# A nanobody against peroxiredoxin

The target is a bacterial peroxiredoxin.

Target sequence: MMENNKKMLVFCGSDDPSKSFPPFMLGCGAQAMDMELTLFFTLSGLNIIRRGYAERIQLPGAPKTLPEFLQIAKENGARFIACSAAFPILGIKGDDFIEGVEYGGIAEFVSLAEEADVVLTFC

Starting nanobody, numbered sequentially along the chain: QVQLVESGGGLVQPGGRLRLSCAASGFTFSDYQMQWYRQSPGTERELVAAISSRGLYTDYGDSVKGRFTISRDNAKTTVYLEMNSLKPEDTATYYCSAVYRGRSYWGRGTQVTVSS

The two are predicted to dock like this:
């Protein structure tokens, strides 16, 4: 088995559809290639993992909806990390997220990036 | 067979303190982020505190910041919530949760009642 070899870390800083869909298109693709996926959400990107919010983020012509992408990534073992430092800026409460979200900060992102084989940023 | 068992709840006066414990078994505790949530009747469940697998990151809900402290002992596979300066609005069932790679496990909860 070749699992746990390569790690992809994706910084998700925006809920703009052109910036919220590619993390999953590439991230789910990475999982299909047996990479470990971690998605780190901050700023308006936190909206992607809020309950009931992803349905409102639409990209015409996308092959899947954002909730479908979220479910696929989650089922394949992705880590979803919410950056709590951005909560006060956006008025987001920490209890508003989908099931299975971890909480983390800047130090966690930097530590993960040091160990990652691929780091992608969408802001 | 995953188990999370909370203990340490009870009745306490306003301004008092309690220490909650959550004993974990059936999984590799050191891989999991541990979280405390609470829920009062008629309200949504809310995050109280979270602690990363190594204990290096902690986070708190706004209403408990500065009053509550989360900690963990990986050797004892136990997470703790030290609750100080308790207020009537802290009255709730407190739940322990473990999260790893999108999977969540939950305890059955322990009741905390802050009343004179």
């Amino acid at each position: 088995m070749m699992e746990n070899n390569k790690k992809m870390l994706v910084f998700c800083g925006s809920d703009d559809p052109s910036k919220s869909f590619p993390p999953f298109m590439l991230g789910c693709g990475a999982q299909a290639m047996d990479m470990e996926l971690t998605l780190f959400f901050t700023l308006s990107g936190l909206n992607i993992i809020r309950r009931g919010y992803a349905e409102r983020i639409q990209l015409p012509g996308a092959p899947k909806t954002l909730p479908e992408f979220l479910q696929i990534a989650k089922e394949n073992g992705a880590r979803f990390i919410a950056c709590s430092a951005a909560f006060p800026i956006l008025g987001i409460k920490g209890d508003d997220f989908i099931e299975g979200v971890e909480y983390g900060g800047i130090a966690e992102f930097v530590s993960l990036a040091e160990e990652a084989d691929v780091v992608l940023t969408f802001c | 067979q995953v188990q999370l068992v909370e203990s340490g709840g009870g009745l306490v006066q306003p301004g008092g303190r309690l220490r909650l414990s959550c004993a974990a078994s059936g999984f590799t505790f050191s891989d999991y982020q541990m979280q405390w949530y609470r829920q009062s009747p008629g309200t949504e469940r809310e995050l109280v505190a979270a602690i990363s697998s190594r204990g290096l990151y902690t986070d708190y809900g706004d209403s408990v910041k500065g009053r509550f402290t989360i900690s963990r002992d990986n050797a004892k596979t136990t997470v703790y919530l030290e609750m100080n300066s308790l207020k009537p609005e802290d009255t709730a069932t407190y739940y322990c949760s473990a999260v790893y790679r999108g999977r969540s496990y939950w305890g059955r909860g322990t009741q905390v009642t802050v009343s004179s």

All structures and outcomes here are computed predictions, and none has been measured experimentally.

## The loops facing target Glu36 and Tyr103

Round 1 tries R101S in CDR3, where Arg101 forms a salt bridge with target Glu36 and a hydrogen bond to the backbone of target Gly77. The edit yields a looser predicted binder. Serine keeps the backbone bond, so the lost charge pair is the likely cost.

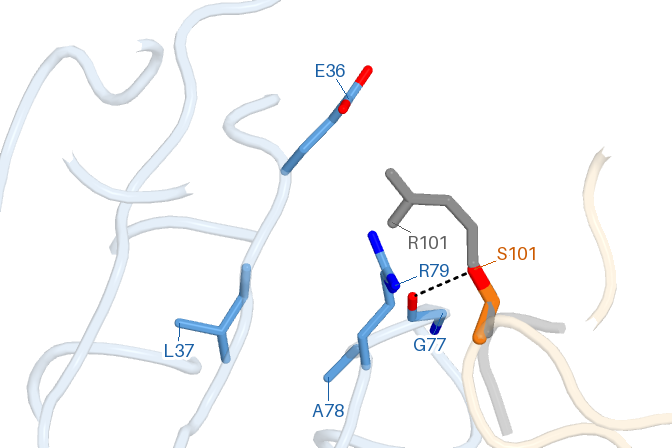
R101S near target Glu36, Gly77 and Arg79, with the old side chain gray, the new one orange and target residues blue. Each close-up shows one of several predicted models, with close polar atoms joined by dashes; the text follows the consensus of the predictions, so the two can differ.

Round 2 tries Y57R+D59E+R101Q. In CDR2, Tyr57 and Asp59 both hydrogen-bond to target Ser84, and the tyrosine lies across target Tyr103 to Gly105 and Glu108. Predicted binding resembles that of the starting sequence, which remains the working design. Gln101 loses the bridge to target Glu36, but Arg57 pairs with target Glu108 and Glu59 reaches the backbone of target Gly105, plausibly compensating.

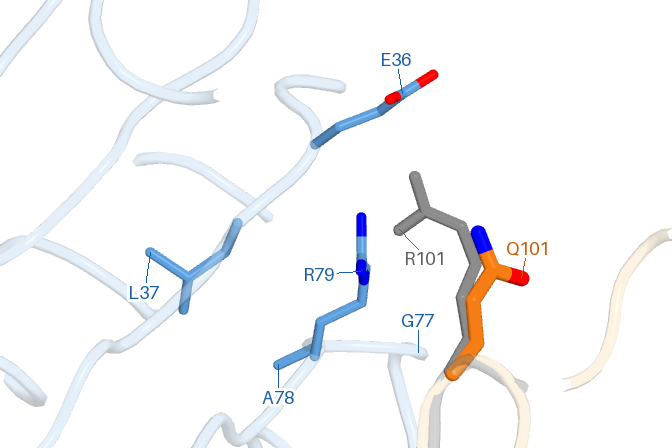
R101Q near target Glu36, Gly77 and Arg79.

Round 3 tries Q33H in CDR1, where Gln33 rests against a target strand at Glu102 and Tyr103 and bonds to the latter's backbone. The edit greatly weakens predicted binding. The variant has no reliable placement on the target, so we can only guess that a rigid ring fits poorly against the strand.

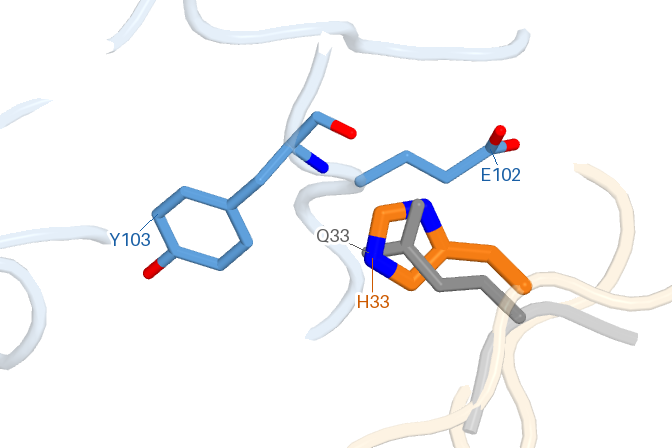
Q33H beside target Glu102 and Tyr103.

## CDR2 and the target helices

Round 4 tries D59Y, replacing the aspartate that bonds to target Ser84. With this edit, binding is expected to improve, and the variant becomes the working design. Tyr59 lies against target Ser84 and Phe87, suggesting that covering this partly hydrophobic patch is worth more than the old hydrogen bond.

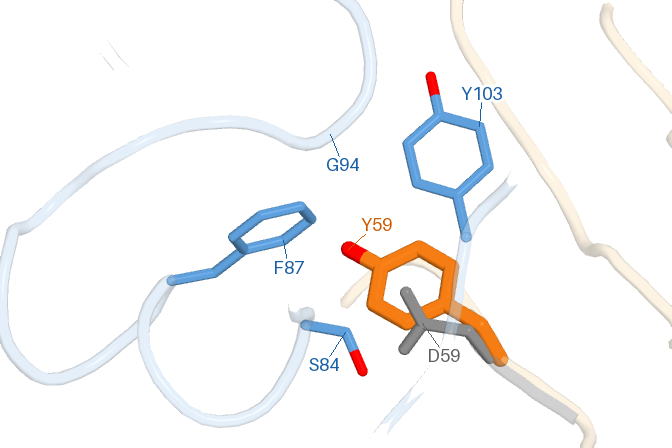
D59Y among target Ser84, Phe87, Gly94 and Tyr103.

Round 5 tries R54L at a CDR2 position with no lasting target contact. It yields a predicted binder equivalent to the working design and is not kept. Leucine finds no steady partner either, which probably explains the indifference.

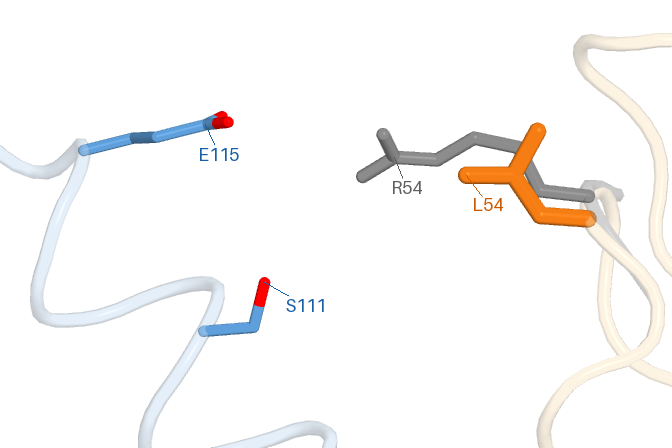
R54L with target Ser111 and Glu115.

Round 6 tries S52F+Y57F+Y59W+R101K. Ser52 in CDR2 has no steady partner, both tyrosines meet target Ser84, and Arg101 pairs with target Glu36. The variant trails the working design in predicted binding. Phe52 reaches target Glu108 and Trp59 adds target Gly94, but Phe57 lacks the hydroxyl for bonding to Ser84, and Lys101 makes no salt bridge despite its charge. The polar losses may outweigh the added surface.

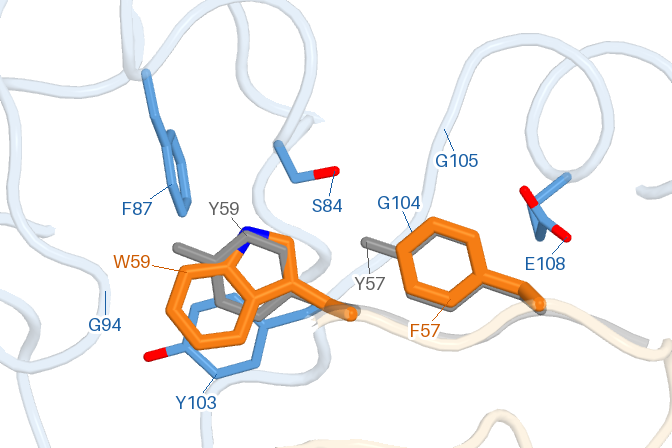
Y57F+Y59W near target Ser84, Phe87, Tyr103 and Glu108.

## The target strand and its flanks

Round 7 tries Q33R+Y57N+Y100N+R101K. Gln33 and Tyr57 hold the target strand around Tyr103, Tyr100 in CDR3 grazes target Glu102, and Arg101 bridges to target Glu36. Together the edits sharply weaken predicted binding. No dependable bound arrangement emerges, perhaps because all three loops are disturbed at once.

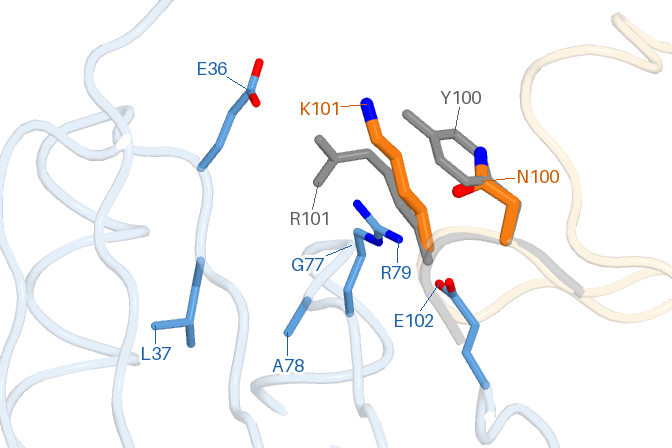
R101K+Y100N, laid onto the earlier design's pose, near target Glu36, Arg79 and Glu102.

Round 8 tries Q35P+R54Y+Y57I+G102R. Gln35 in CDR1 bonds to the backbone of target Val101 and, like Tyr57, touches target Tyr103. Arg54 is free, while Gly102 in CDR3 skims target Lys74, Ala78, Glu99 and Gly100. With these edits, binding is expected to weaken greatly. The complex cannot be modelled with confidence; proline may distort the binder's backbone, or arginine may crowd the space glycine occupied.

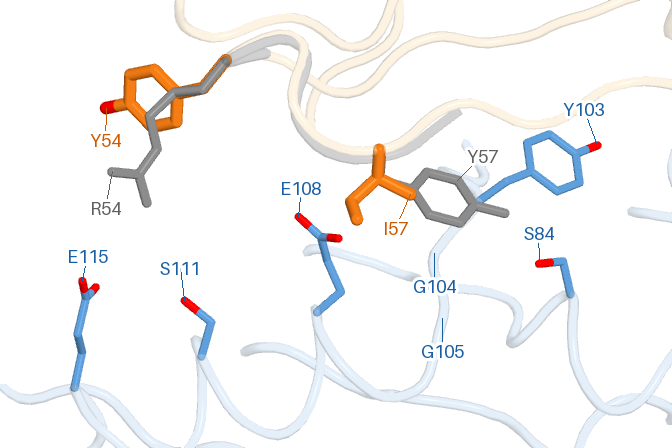
Y57I+R54Y, laid onto the earlier design's pose, near target Ser84, Tyr103, Glu108 and Ser111.

Round 9 tries Q35N+Y57I+V99A+R101K. Val99 in CDR3 rests on target Gly100, while Gln35, Tyr57 and Arg101 bond to target Val101, Ser84 and Glu36, respectively. The set yields a far looser predicted binder. Its position on the target is again uncertain. Every replacement is shorter, so lost reach is plausible, but no single edit can be blamed.

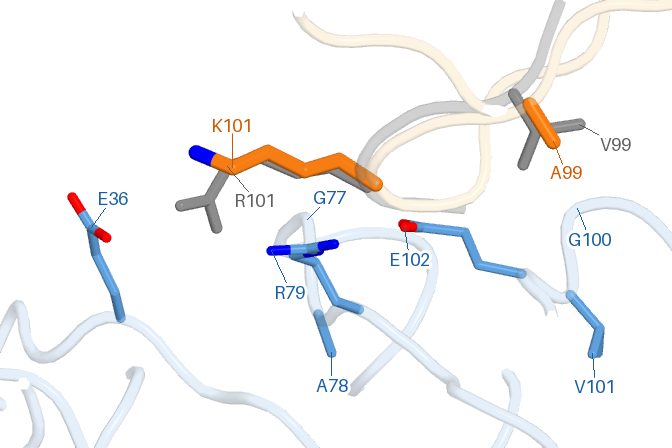
R101K+V99A near target Glu36, Gly77, Gly100 and Glu102.

Round 10 tries Q33S+S52Y+R54L+S104T. Gln33 bonds to the backbone of target Tyr103 and Ser104 in CDR3 to target Glu99, while Ser52 and Arg54 lack steady partners. Predicted binding surpasses that of the working design, and all four edits are carried forward. Ser33 bonds to target Glu102, and Tyr52 bonds to target Arg79 while leaning on Glu108. Leu54 brushes target Ser111, Thr104 touches target Glu99 without the bond, and Tyr59 gains a bond to the backbone of target Gly94. The new polar contacts probably help, though the credit cannot be divided.

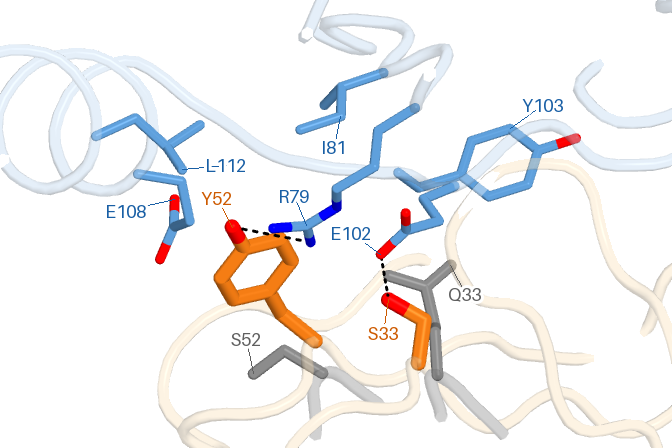
S52Y+Q33S near target Arg79, Glu102, Tyr103 and Glu108.

Round 11 tries Y52S+Y57A+Y100L. Tyr52 and Tyr100 both contact target Arg79, and Tyr57 bonds to target Ser84 while covering the strand. Replacing these rings strengthens predicted binding, giving a new working design. Ser52 now bonds to target Glu108 and joins Ala57 against target Gly104, while Leu100 has no steady partner.

CDR1 also changes its grip. Asp31 and Tyr32 engage target Arg79, Ser33 trades target Glu102 for the backbone of Tyr103, and Gln35 loses its bond to target Val101. Since Ser52 was idle earlier, smaller neighbours may let the binder settle closer.

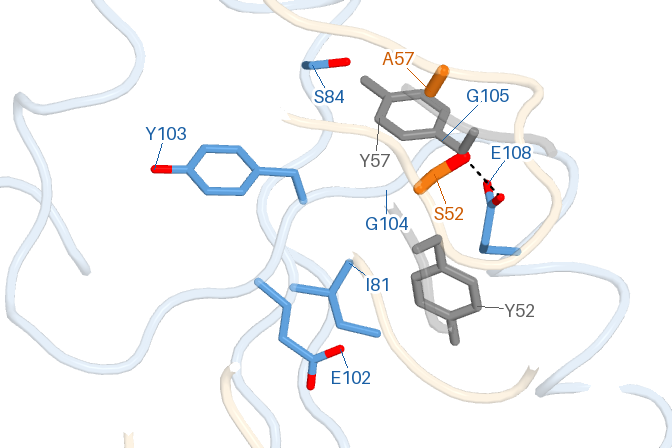
Y57A+Y52S near target Ser84, Tyr103, Gly104 and Glu108.

Round 12 tries L54R+A57F+L100Y+R103K. Leu54 now lies against target Ala107 and Glu108, Ala57 meets target Gly104, and Leu100 and Arg103 in CDR3 make no lasting contact. With these edits, binding is expected to fall steeply. Arg54 bonds to target Ser111 and Phe57 covers target Gly104 and Gly105, but Ser52, Thr58 and Tyr59 lose contacts with target Gly104, Ser84 and Lys93, respectively. In this arrangement, the added bulk may wedge CDR2 away.

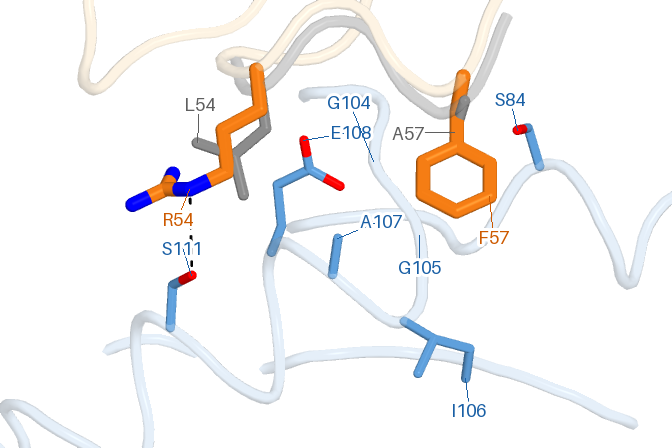
A57F+L54R near target Gly104, Ala107, Glu108 and Ser111.

Round 13 tries Y32P+S53N+R101M. Tyr32 and Arg101 both lean on target Arg79, Arg101 still pairs with target Glu36, and Ser53 in CDR2 grazes target Glu108. The combination yields a much looser predicted binder. No trustworthy complex emerges. Losing the charge would fit round 1, and proline could also reshape CDR1.

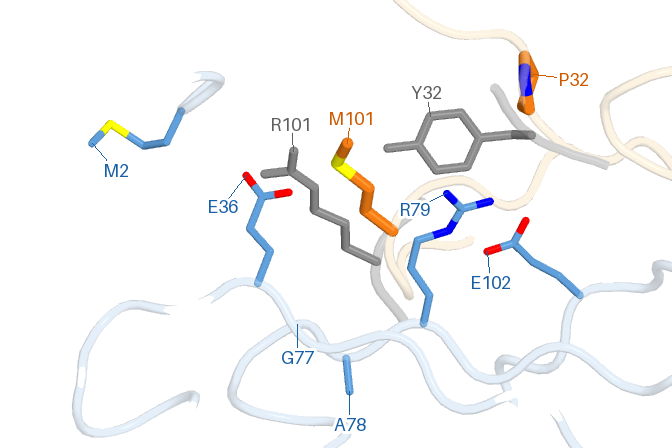
R101M+Y32P, laid onto the earlier design's pose, near target Glu36, Gly77 and Arg79.

## Around target Ser84, Gly104 and Glu99

Round 14 tries T58V in CDR2, where Thr58 bonds through its backbone to target Ser84. Predicted binding resembles that of the working design, which is retained. Val58 only skims that serine, suggesting that neither the bond nor the threonine hydroxyl contributes much.

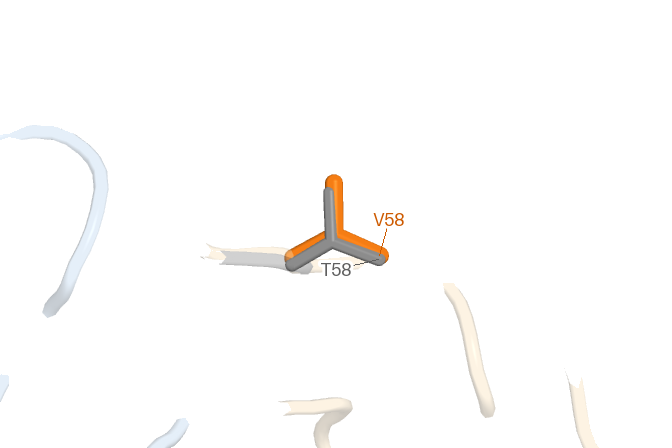
T58V, with no target residue close enough to be drawn.

Round 15 tries A50I+S52L+L56D+T58S, all in CDR2. Ala50 touches target Tyr103, Ser52 bonds to target Glu108, Leu56 brushes target Ala107 and Glu108, and Thr58 bonds to target Ser84. These edits weaken predicted binding. Ile50 and Leu52 both meet target Tyr103, Ser58 bonds to target Ser84, and Asp56 is unengaged. However, the bond from position 52 is gone, and Tyr59 loses target Phe87 and its bond to Gly94, so larger side chains may be displacing the loop.

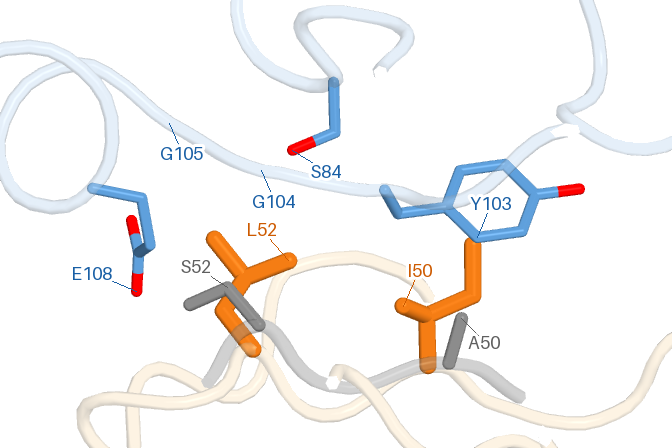
S52L+A50I near target Tyr103, Gly104 and Glu108.

Round 16 tries T104E in CDR3, where Thr104 lightly touches target Glu99 and Gly100. With this edit, binding is expected to stay about the same, and it is not kept. Glu104 bonds to the backbone of target Gly100 but brings its negative charge near target Glu99, and the effects may cancel.

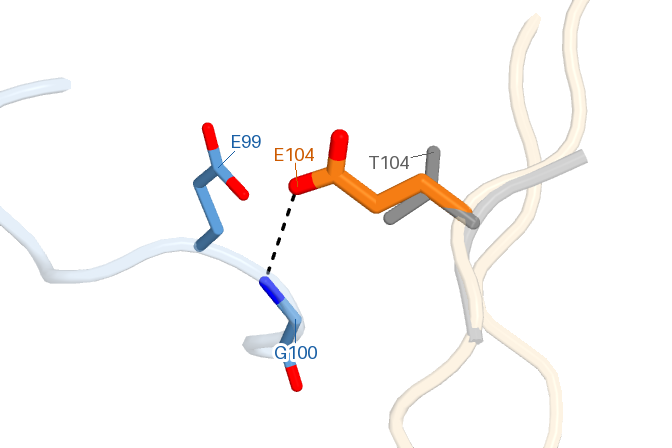
T104E beside target Glu99 and Gly100.

## The interface as a whole

The best design comes from round 11 and carries Q33S+R54L+Y57A+D59Y+Y100L+S104T. Its interface is confidently modelled, and its predicted binding is far better than that of the starting nanobody.

Final sequence: QVQLVESGGGLVQPGGRLRLSCAASGFTFSDYSMQWYRQSPGTERELVAAISSLGLATYYGDSVKGRFTISRDNAKTTVYLEMNSLKPEDTATYYCSAVLRGRTYWGRGTQVTVSS

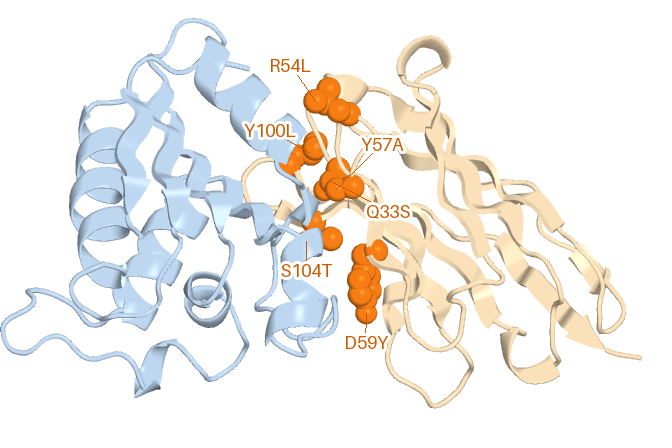
The whole final complex, with the target pale blue, the binder pale orange and side chains that differ from the start as orange spheres.

The predictions favor a binder that fits closely over target Tyr103 and Gly104, with small side chains at binder positions 33, 50, 52 and 57, supported by Gln35, Leu47 and Val99. Serine suits 33 and 52, where it can bond to the target backbone and to target Glu108, and Leu54 covers the adjacent helix. These preferences come mostly from combined edits and depend on their neighbours.

Single edits give firmer support to two flanking anchors: tyrosine at 59 against target Phe87, and arginine at 101 reaching target Glu36. Binder positions 58 and 104 look more tolerant.

The predictions disfavor histidine at 33 and giving up the salt bridge at 101 without compensation. Less certainly, they argue against prolines in CDR1, replacing Gln35, and adding bulk to CDR2 once it sits close to the target.